Scientist: Our minibinder covers a mostly helical face of the DNA translocase FtsK from Sphingobium, where hydrophobic side chains lie among charged ones.

The target sequence is: MYEGHDGRPEPSRPAPAPTADDAERFTAALSLVVDHQNASTSWLQRQMRIGYNSAQRLIEELERKGVVGPPNHIGKRDVLISAGGQPAIAIATA

The starting binder is: SERERRIRRIMAILAIAADYYGPSPVAARIAAREVRRLLRRRPMSFERGVEVVIRVNRALADAGPEADNPERARRVVQRVIREVEREQ

Folding the sequences together gives this model.
């Protein structure tokens, strides 16, 4: 478990080498998005108590990995990974 | 089946999270095999499966370049799986 201070807005922070902590943060974001079927950056920011730029980077990584779609005409993103077996039909199989 | 879909979902999360860590495809393949075997013999909730994913990926990251060795990666993953099973 990492210190809870990362969840707070902190504009100035040392840039450490990639860590298990970064991977845990990504995995937590991934599971939240899939479990809740919500790809909103601001929602994710609130759930994880992290800065907006950090949440935006996580959402962009999720897009790169095929977890969420690109923003559509109105700025919303689809979640491409099934949460309970239903959304996979609309995304993965079509 | 519903169980197969849950396993597939957990496995997708493992693969995506491992890919985020970078270039250890050997470790990713070992983790996928061992975690899938666990999930098949021990059905568990999505949340527990995600916990397993987090622990496995953290342990592989901590091992660093040693995880490029298949025997080492397997040992790391199996140790984590045994710890998880003991805590249940």
């Amino acid at each position: 478990m990492y210190e809870g201070h990362d969840g707070r807005p902190e504009p100035s922070r040392p840039a450490p080498a990639p860590t298990a902590d970064d991977a845990e943060r990504f995995t937590a974001a991934l599971s939240l998005v899939v479990d809740h079927q919500n790809a909103s950056t601001s929602w994710l920011q609130r759930q994880m108590r992290i800065g907006y730029n950090s949440a935006q980077r996580l959402i962009e990584e999720l897009e790169r990995k095929g977890v969420v779609g690109p923003p559509n005409h109105i700025g919303k993103r689809d979640v491409l990974i099934s949460a309970g077996g239903q959304p996979a039909i609309a995304i993965a199989t079509a | 089946s519903e169980r197969e879909r849950r396993i597939r979902r957990i496995m997708a999360i493992l693969a995506i999270a491992a890919d985020y860590y970078g270039p250890s495809p050997v470790a990713a393949r070992i983790a996928a095999r061992e975690v899938r075997r666990l999930l098949r013999r021990r059905p568990m909730s999505f949340e527990r499966g995600v916990e397993v994913v987090i622990r496995v990926n953290r342990a592989l990251a901590d091992a660093g370049p040693e995880a490029d060795n298949p025997e080492r990666a397997r040992r790391v993953v199996q140790r984590v799986i045994r710890e998880v099973e003991r805590e249940q």

How do they meet?

Colleague: Binder helices 1 and 3 lie across the target's F26, T27 and L30, with its E24, D35 and K65 around the edges. All structures and binding effects here are computed, not measured. Each step mutates the template, meaning the best binder so far.

Scientist: If we introduce I13A and D62Y, should we expect the binder to improve?

Colleague: No, expect a steep decline. In helix 1, I13 rests on the target's L30, while D62 in helix 3 only grazes the target's A20. The variant has no reliable pose. Shrinking I13 plausibly removes hydrophobic packing, but the tyrosine could also contribute.

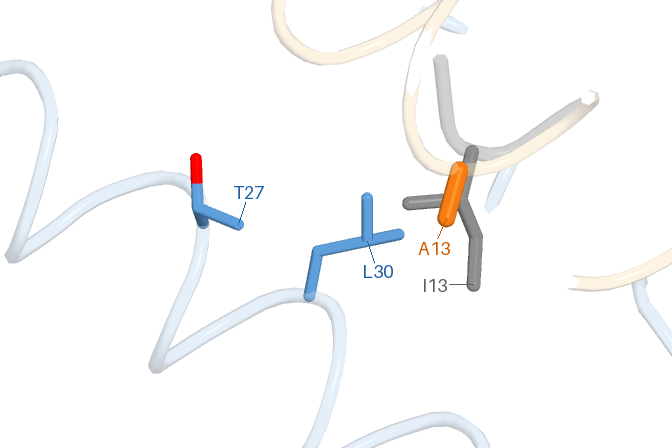
I13A near target T27 and L30, with the old side chain gray, the new one orange and target residues blue. Only one of the repeated predictions is pictured each time, with dashes for its possible hydrogen bonds; the description keeps to bonds found in a majority of the models.

Scientist: Is the A61R, D62L variant predicted to be a stronger binder?

Colleague: No, it should bind about as well. On helix 3, position 61 trades packing on the target's A20 for a salt bridge with its E24, and L62 finds no lasting contact. An exposed salt bridge may barely repay the cost of shedding water. We keep the starting design.

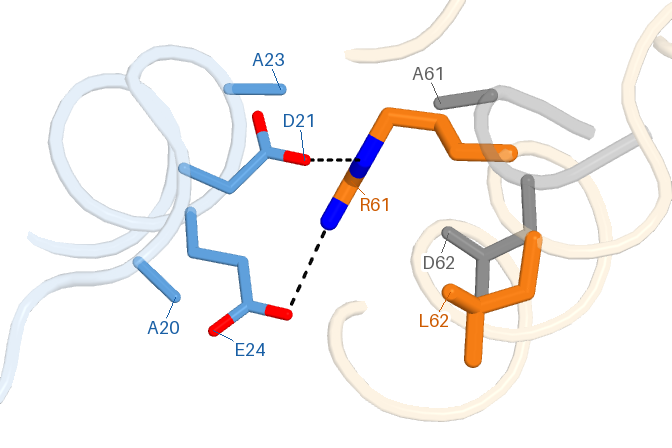
A61R and D62L near target A20, D21, A23 and E24.

Scientist: Rank Y21W with I54R against the template: which is predicted to bind more strongly?

Colleague: The variant, by a wide margin, so it becomes the template. In helix 1, Y21 touches the target's A20 and A23, and W21 keeps A23. In helix 3, I54 touches the target's E24 and T27, and R54 keeps T27. These contacts don't explain the gain. A broader ring and a positive charge near E24 could both help, but neither is isolated.

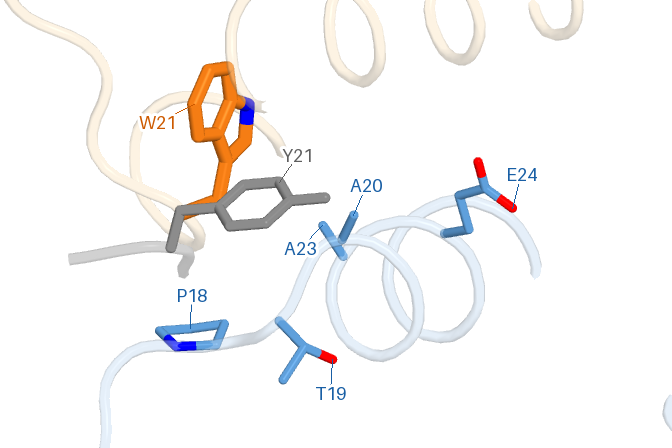
Y21W near target A20, A23 and E24.

Scientist: Can a variant with R8H, I16L and W21Q out-bind the template?

Colleague: No, it is predicted to fall far short, with no dependable pose. In helix 1, R8 only brushes the target's G84, but I16 sits on its F26, L30 and V67, and W21 on its A23. Leucine branches differently and glutamine lacks a ring, so either could spoil the fit.

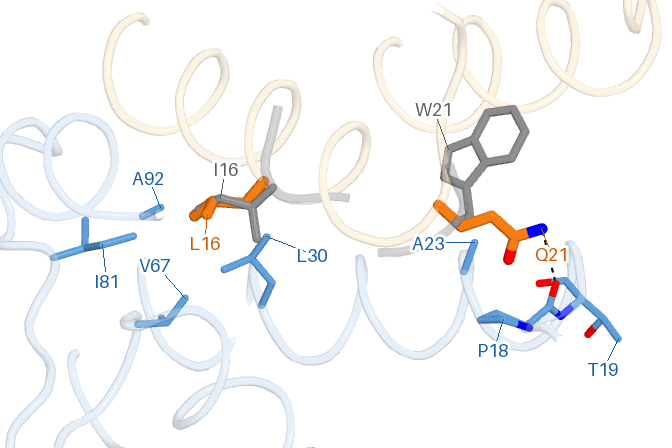
I16L and W21Q near target A23, L30, V67 and I81.

Scientist: If we introduce Y20V, should we expect an improvement?

Colleague: Yes, and it joins the template. In helix 1, Y20 spans the target's P18, A23, F26, E61 and K65, while valine keeps just A23 and F26. The binder's R58 loses the target's A20 and D21, but I16 gains the target's I81, and W21 gains its A20 and E24. The smaller side chain may let its neighbors settle closer.

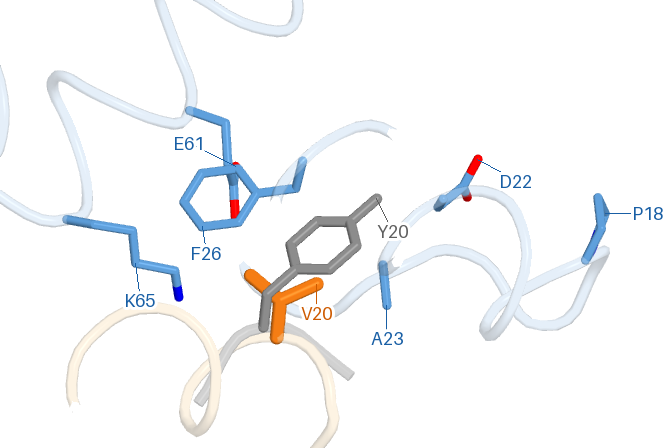
Y20V near target A23, F26, E61 and K65.

Scientist: Is the D19N variant a stronger binder in the predictions?

Colleague: No, it is far weaker, and its placement becomes uncertain. D19, in helix 1, lies against the target's K65, forming a salt bridge in the starting design. Asparagine is nearly the same size but neutral, which suggests the negative charge matters.

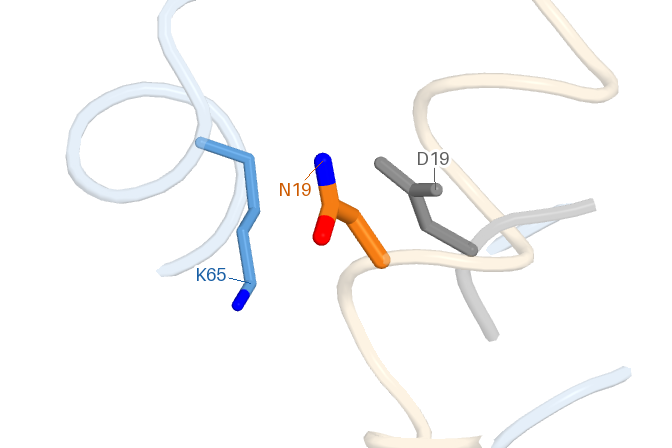
D19N near target K65.

Scientist: Rank R9Y, V20L and R54Q together against the template.

Colleague: The template is predicted to bind far more strongly, and the variant has no clear pose. R9, in helix 1, packs on the target's V34, A83 and G85, hydrogen-bonds to the A83 backbone and pairs with its D35. R54 now pairs with the target's E24. Both salt bridges become impossible, and leucine may crowd the target's A23 and F26, so the cause is unresolved.

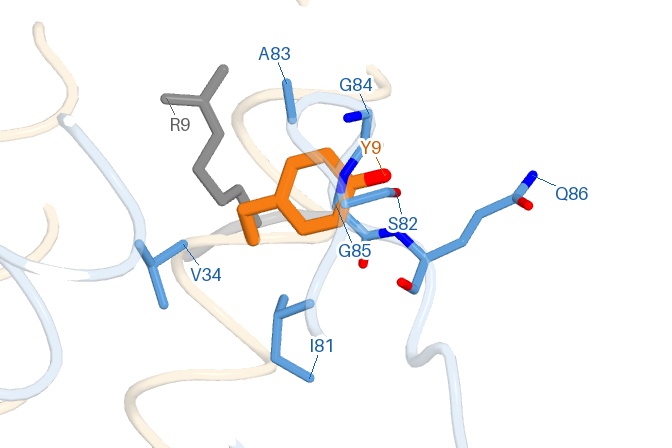
R9Y laid onto the earlier design's pose, near target V34, A83 and G85.

Scientist: Can the W21F variant out-bind the template?

Colleague: No, it should fall well short. W21 covers the target's A20, A23 and E24 and hydrogen-bonds to its T27. Phenylalanine, smaller and without the indole NH, keeps only A23. The binder's R58 regains the target's A20, but R54 loses its salt bridge. Being aromatic is apparently not enough.

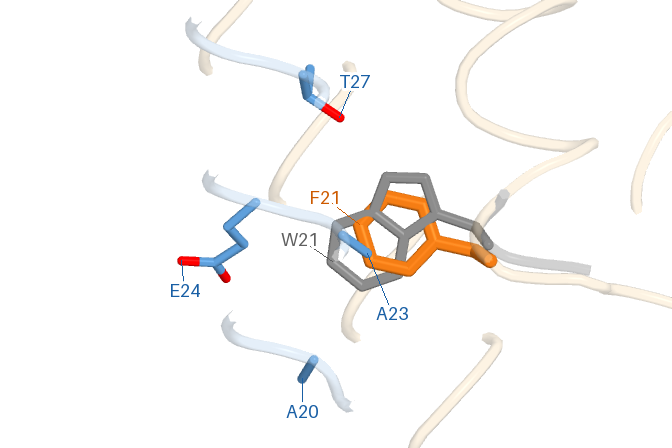
W21F near target A20, A23, E24 and T27.

Scientist: If we introduce R9I and I16R, should we expect better binding?

Colleague: No, expect a large drop and no trustworthy pose. Isoleucine cannot replace R9's salt bridge to the target's D35. Arginine at 16 brings a charge to the hydrophobic patch of target F26, L30, V67 and I81. Either mismatch could be responsible.

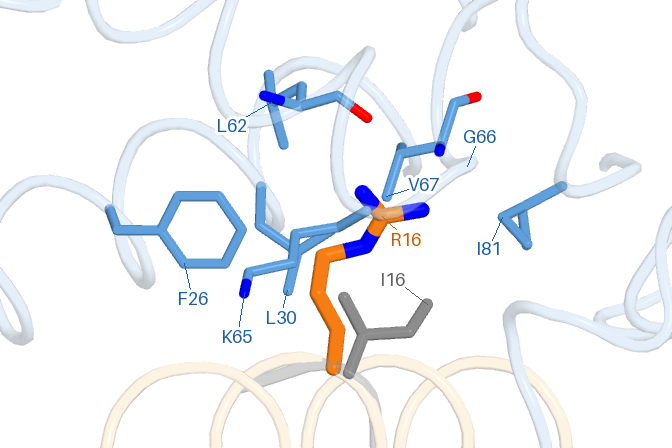
I16R laid onto the earlier design's pose, near target F26, L30, V67 and I81.

Scientist: Is the A17E, D19F, F46L variant expected to be stronger?

Colleague: No, much weaker, without a settled pose. A17, in helix 1, lightly touches the target's F26, T27 and L30, where glutamate may be hard to accommodate. D19F removes the charge beside the target's K65, and F46L removes the helix 3 ring lying on its S31 and D35. Their effects can't be separated.

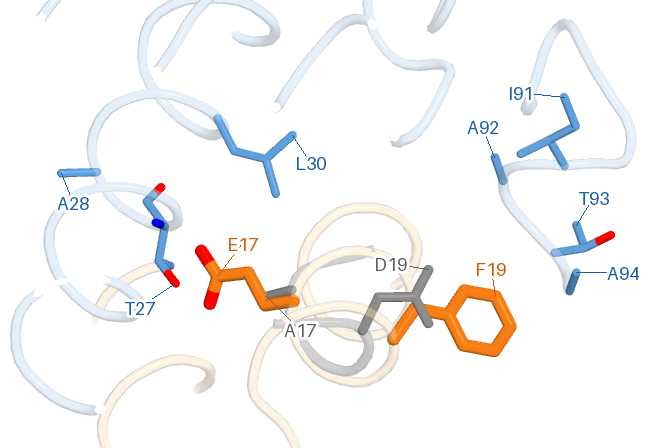
D19F and A17E laid onto the earlier design's pose, near target T27, A28 and L30.

Scientist: Which ranks higher, P43R with F46S or the template?

Colleague: The template, by far, in predicted binding. The variant cannot be placed with confidence. P43 is in a loop with no stable target contact, while serine gives up F46's broad surface against the target's S31 and D35. That is a likely cause, though replacing proline could also alter the loop.

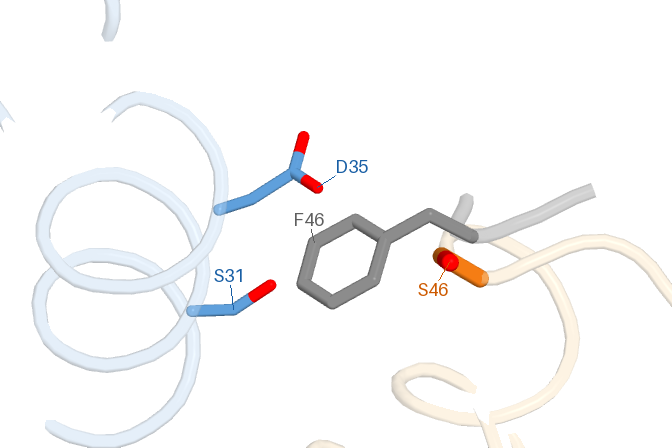
F46S near target S31 and D35.

Scientist: Can F46Y alone out-bind the template?

Colleague: No, it is predicted to fall far behind, with no reliable pose. The only addition is a hydroxyl on the ring that meets the target's S31 and D35. Perhaps there is no room for it, or it is buried without a suitable partner.

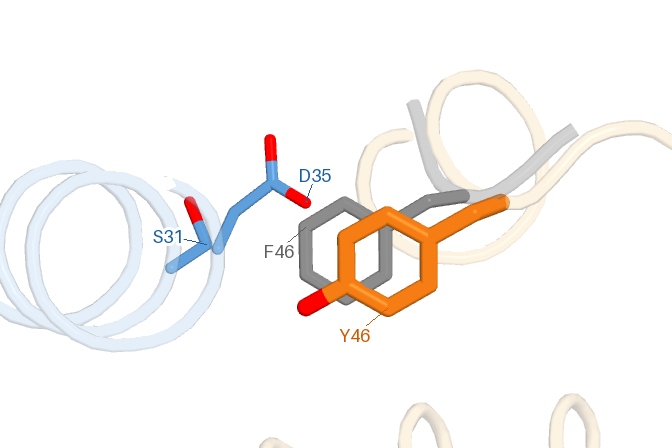
F46Y near target S31 and D35.

Scientist: If we introduce W21E and R54H, should the binder improve?

Colleague: No, expect a severe decline and an uncertain pose. Both original residues contact the target's E24 and T27. Glutamate replaces W21's ring with a charge that could repel E24, and histidine, shorter and mostly neutral, is unlikely to keep R54's salt bridge. Both may contribute.

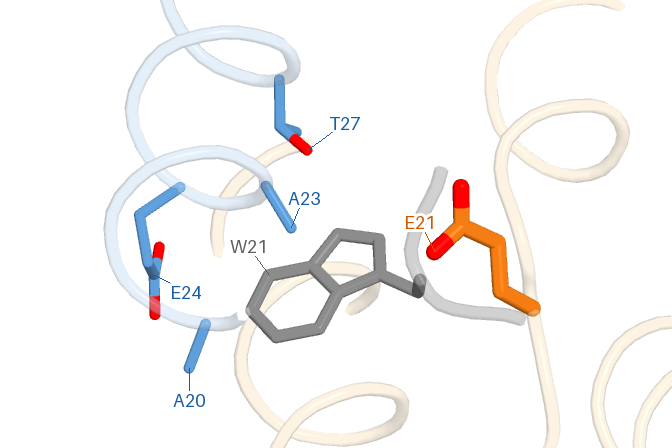
W21E laid onto the earlier design's pose, near target A20, A23, E24 and T27.

Scientist: Is the R54Y variant predicted to bind more strongly?

Colleague: No, far more weakly. Tyrosine packs on the target's E24, T27 and A28 and hydrogen-bonds to the backbone of E24 and A28, but arginine's salt bridge to E24 is gone. Charge pairing seems to be worth more here than the added contacts.

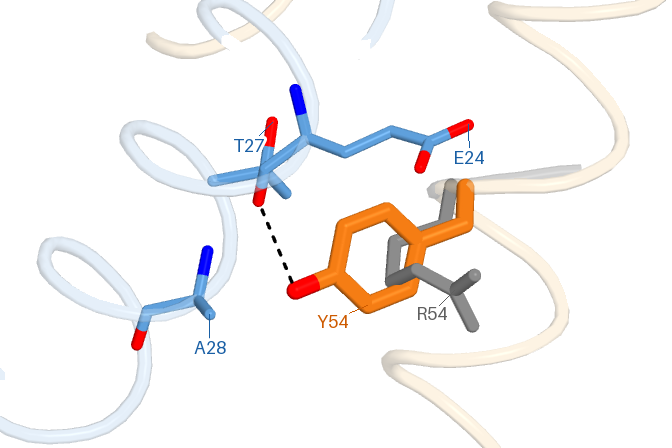
R54Y near target E24, T27 and A28.

Scientist: Rank R8E, R9K and R42Y together against the template.

Colleague: The variant appears stronger in the predictions, and becomes the template. K9 keeps the target's V34 and the salt bridge to its D35, but drops its A83 and G85. E8 loses R8's faint touch on the target's G84 to Q86, and loop position 42 has no persistent contact before or after. The contacts leave this gain unexplained, and no single mutation can be credited.

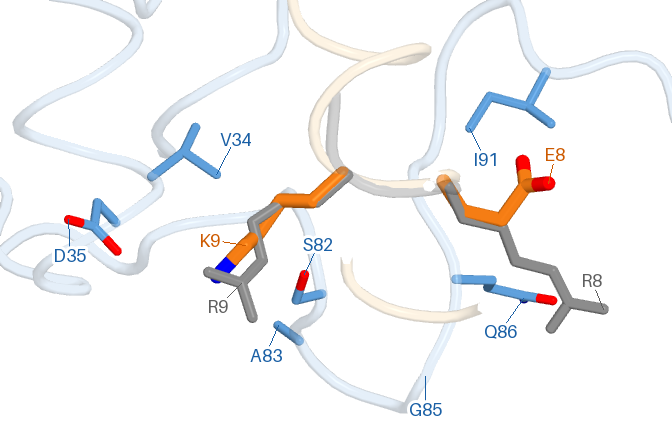
R9K and R8E near target V34, D35, A83 and G85.

Scientist: Can K9R with F46Y out-bind this template?

Colleague: No, it should fall far short, lacking a clear pose. Arginine, like K9, can reach the target's V34 and D35, as it does in earlier templates. F46Y, beside the target's S31 and D35, is already damaging alone, making it the likelier cause.

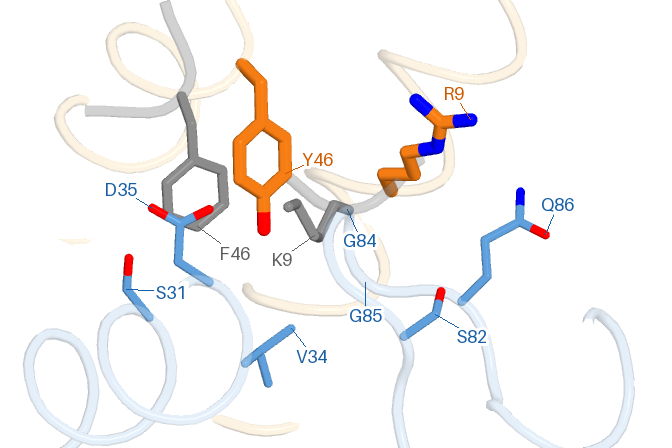
K9R and F46Y near target S31, V34 and D35.

Scientist: If we introduce E8A, should we expect a gain?

Colleague: No, expect no meaningful change, so E8 stays. Glutamate has no regular target contact, and alanine only skims the target's G84 and G85. The negative charge here seems dispensable.

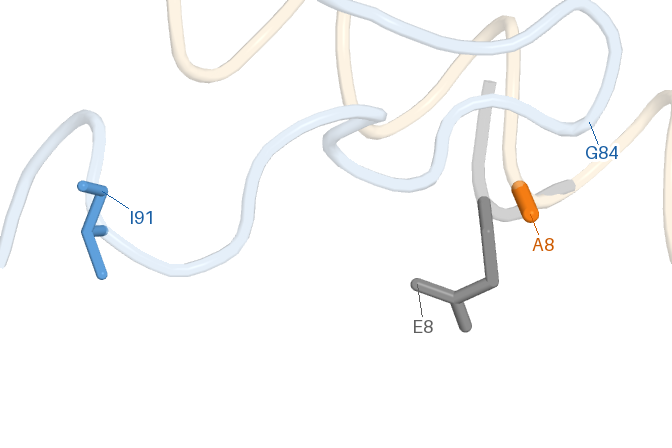
E8A near target G84 and I91.

Scientist: Is the K9R, A28L, F46Y variant a stronger binder?

Colleague: No, it is predicted to be far weaker, with no dependable pose. The binder's A28, in helix 2, makes no sustained target contact. Leucine there doesn't rescue the other two mutations near the target's D35, and tyrosine remains the main suspect.

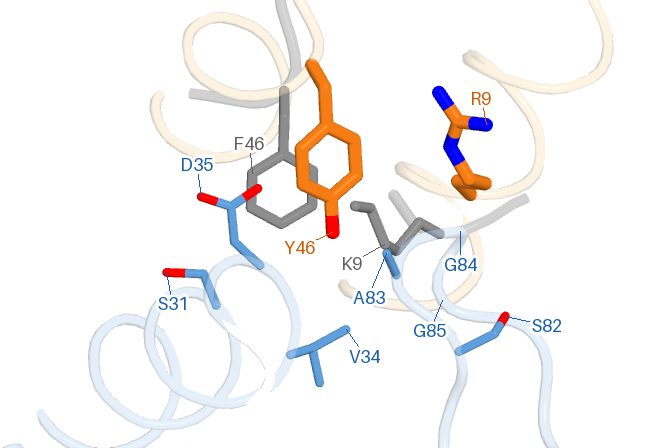
K9R and F46Y near target S31, V34 and D35.

Scientist: Rank V20A against the template: which should bind more strongly?

Colleague: The template, by a large predicted margin. Alanine keeps the target's F26 and picks up its K65, but loses its A23. The binder's I13, D19 and W21 also lose packing on the target's V34, K65 and E24, respectively. Valine seems to fill a space that alanine underfills and tyrosine crowds.

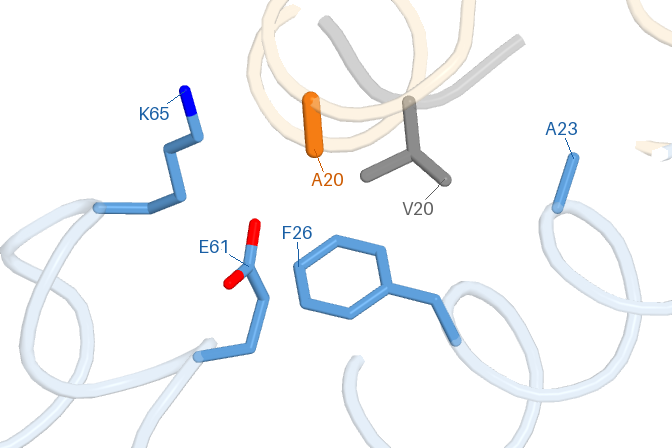
V20A near target A23, F26, E61 and K65.

Scientist: Which design is best overall?

Colleague: The one carrying R8E, R9K, Y20V, Y21W, R42Y and I54R. It has a confidently modelled interface and is predicted to bind far better than the start.

Its sequence is: SERERRIEKIMAILAIAADVWGPSPVAARIAAREVRRLLRRYPMSFERGVEVVRRVNRALADAGPEADNPERARRVVQRVIREVEREQ

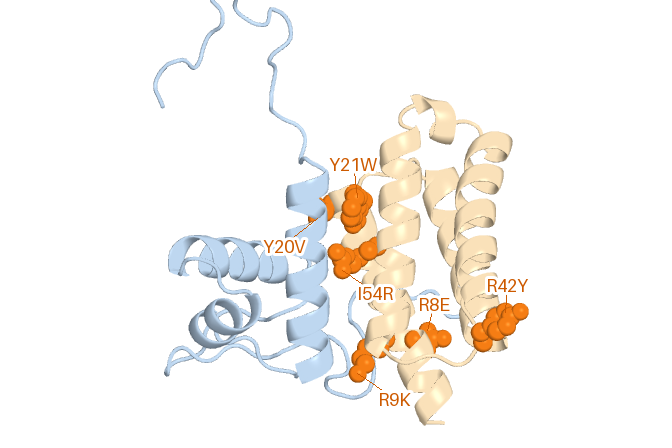
The final complex, with the target pale blue, the binder pale orange and side chains that differ from the start as orange spheres.

Scientist: What does this target want from a binder?

Colleague: The predictions favor a closely fitted hydrophobic center. Binder I13 and I16 cover the patch around target L30, though neither is tested alone. Position 20 suits a compact valine against target A23 and F26, position 21 a tryptophan that also hydrogen-bonds to target T27, and position 46 a phenylalanine against target S31 and D35.

Around that center, they favor complementary charges: binder K9 with target D35, binder D19 with target K65, and binder R54, joined by R58, with target E24. They argue against neutralizing position 19, putting tyrosine at 46 or 54, or shrinking V20 or W21. Extra contacts alone don't ensure better predicted binding.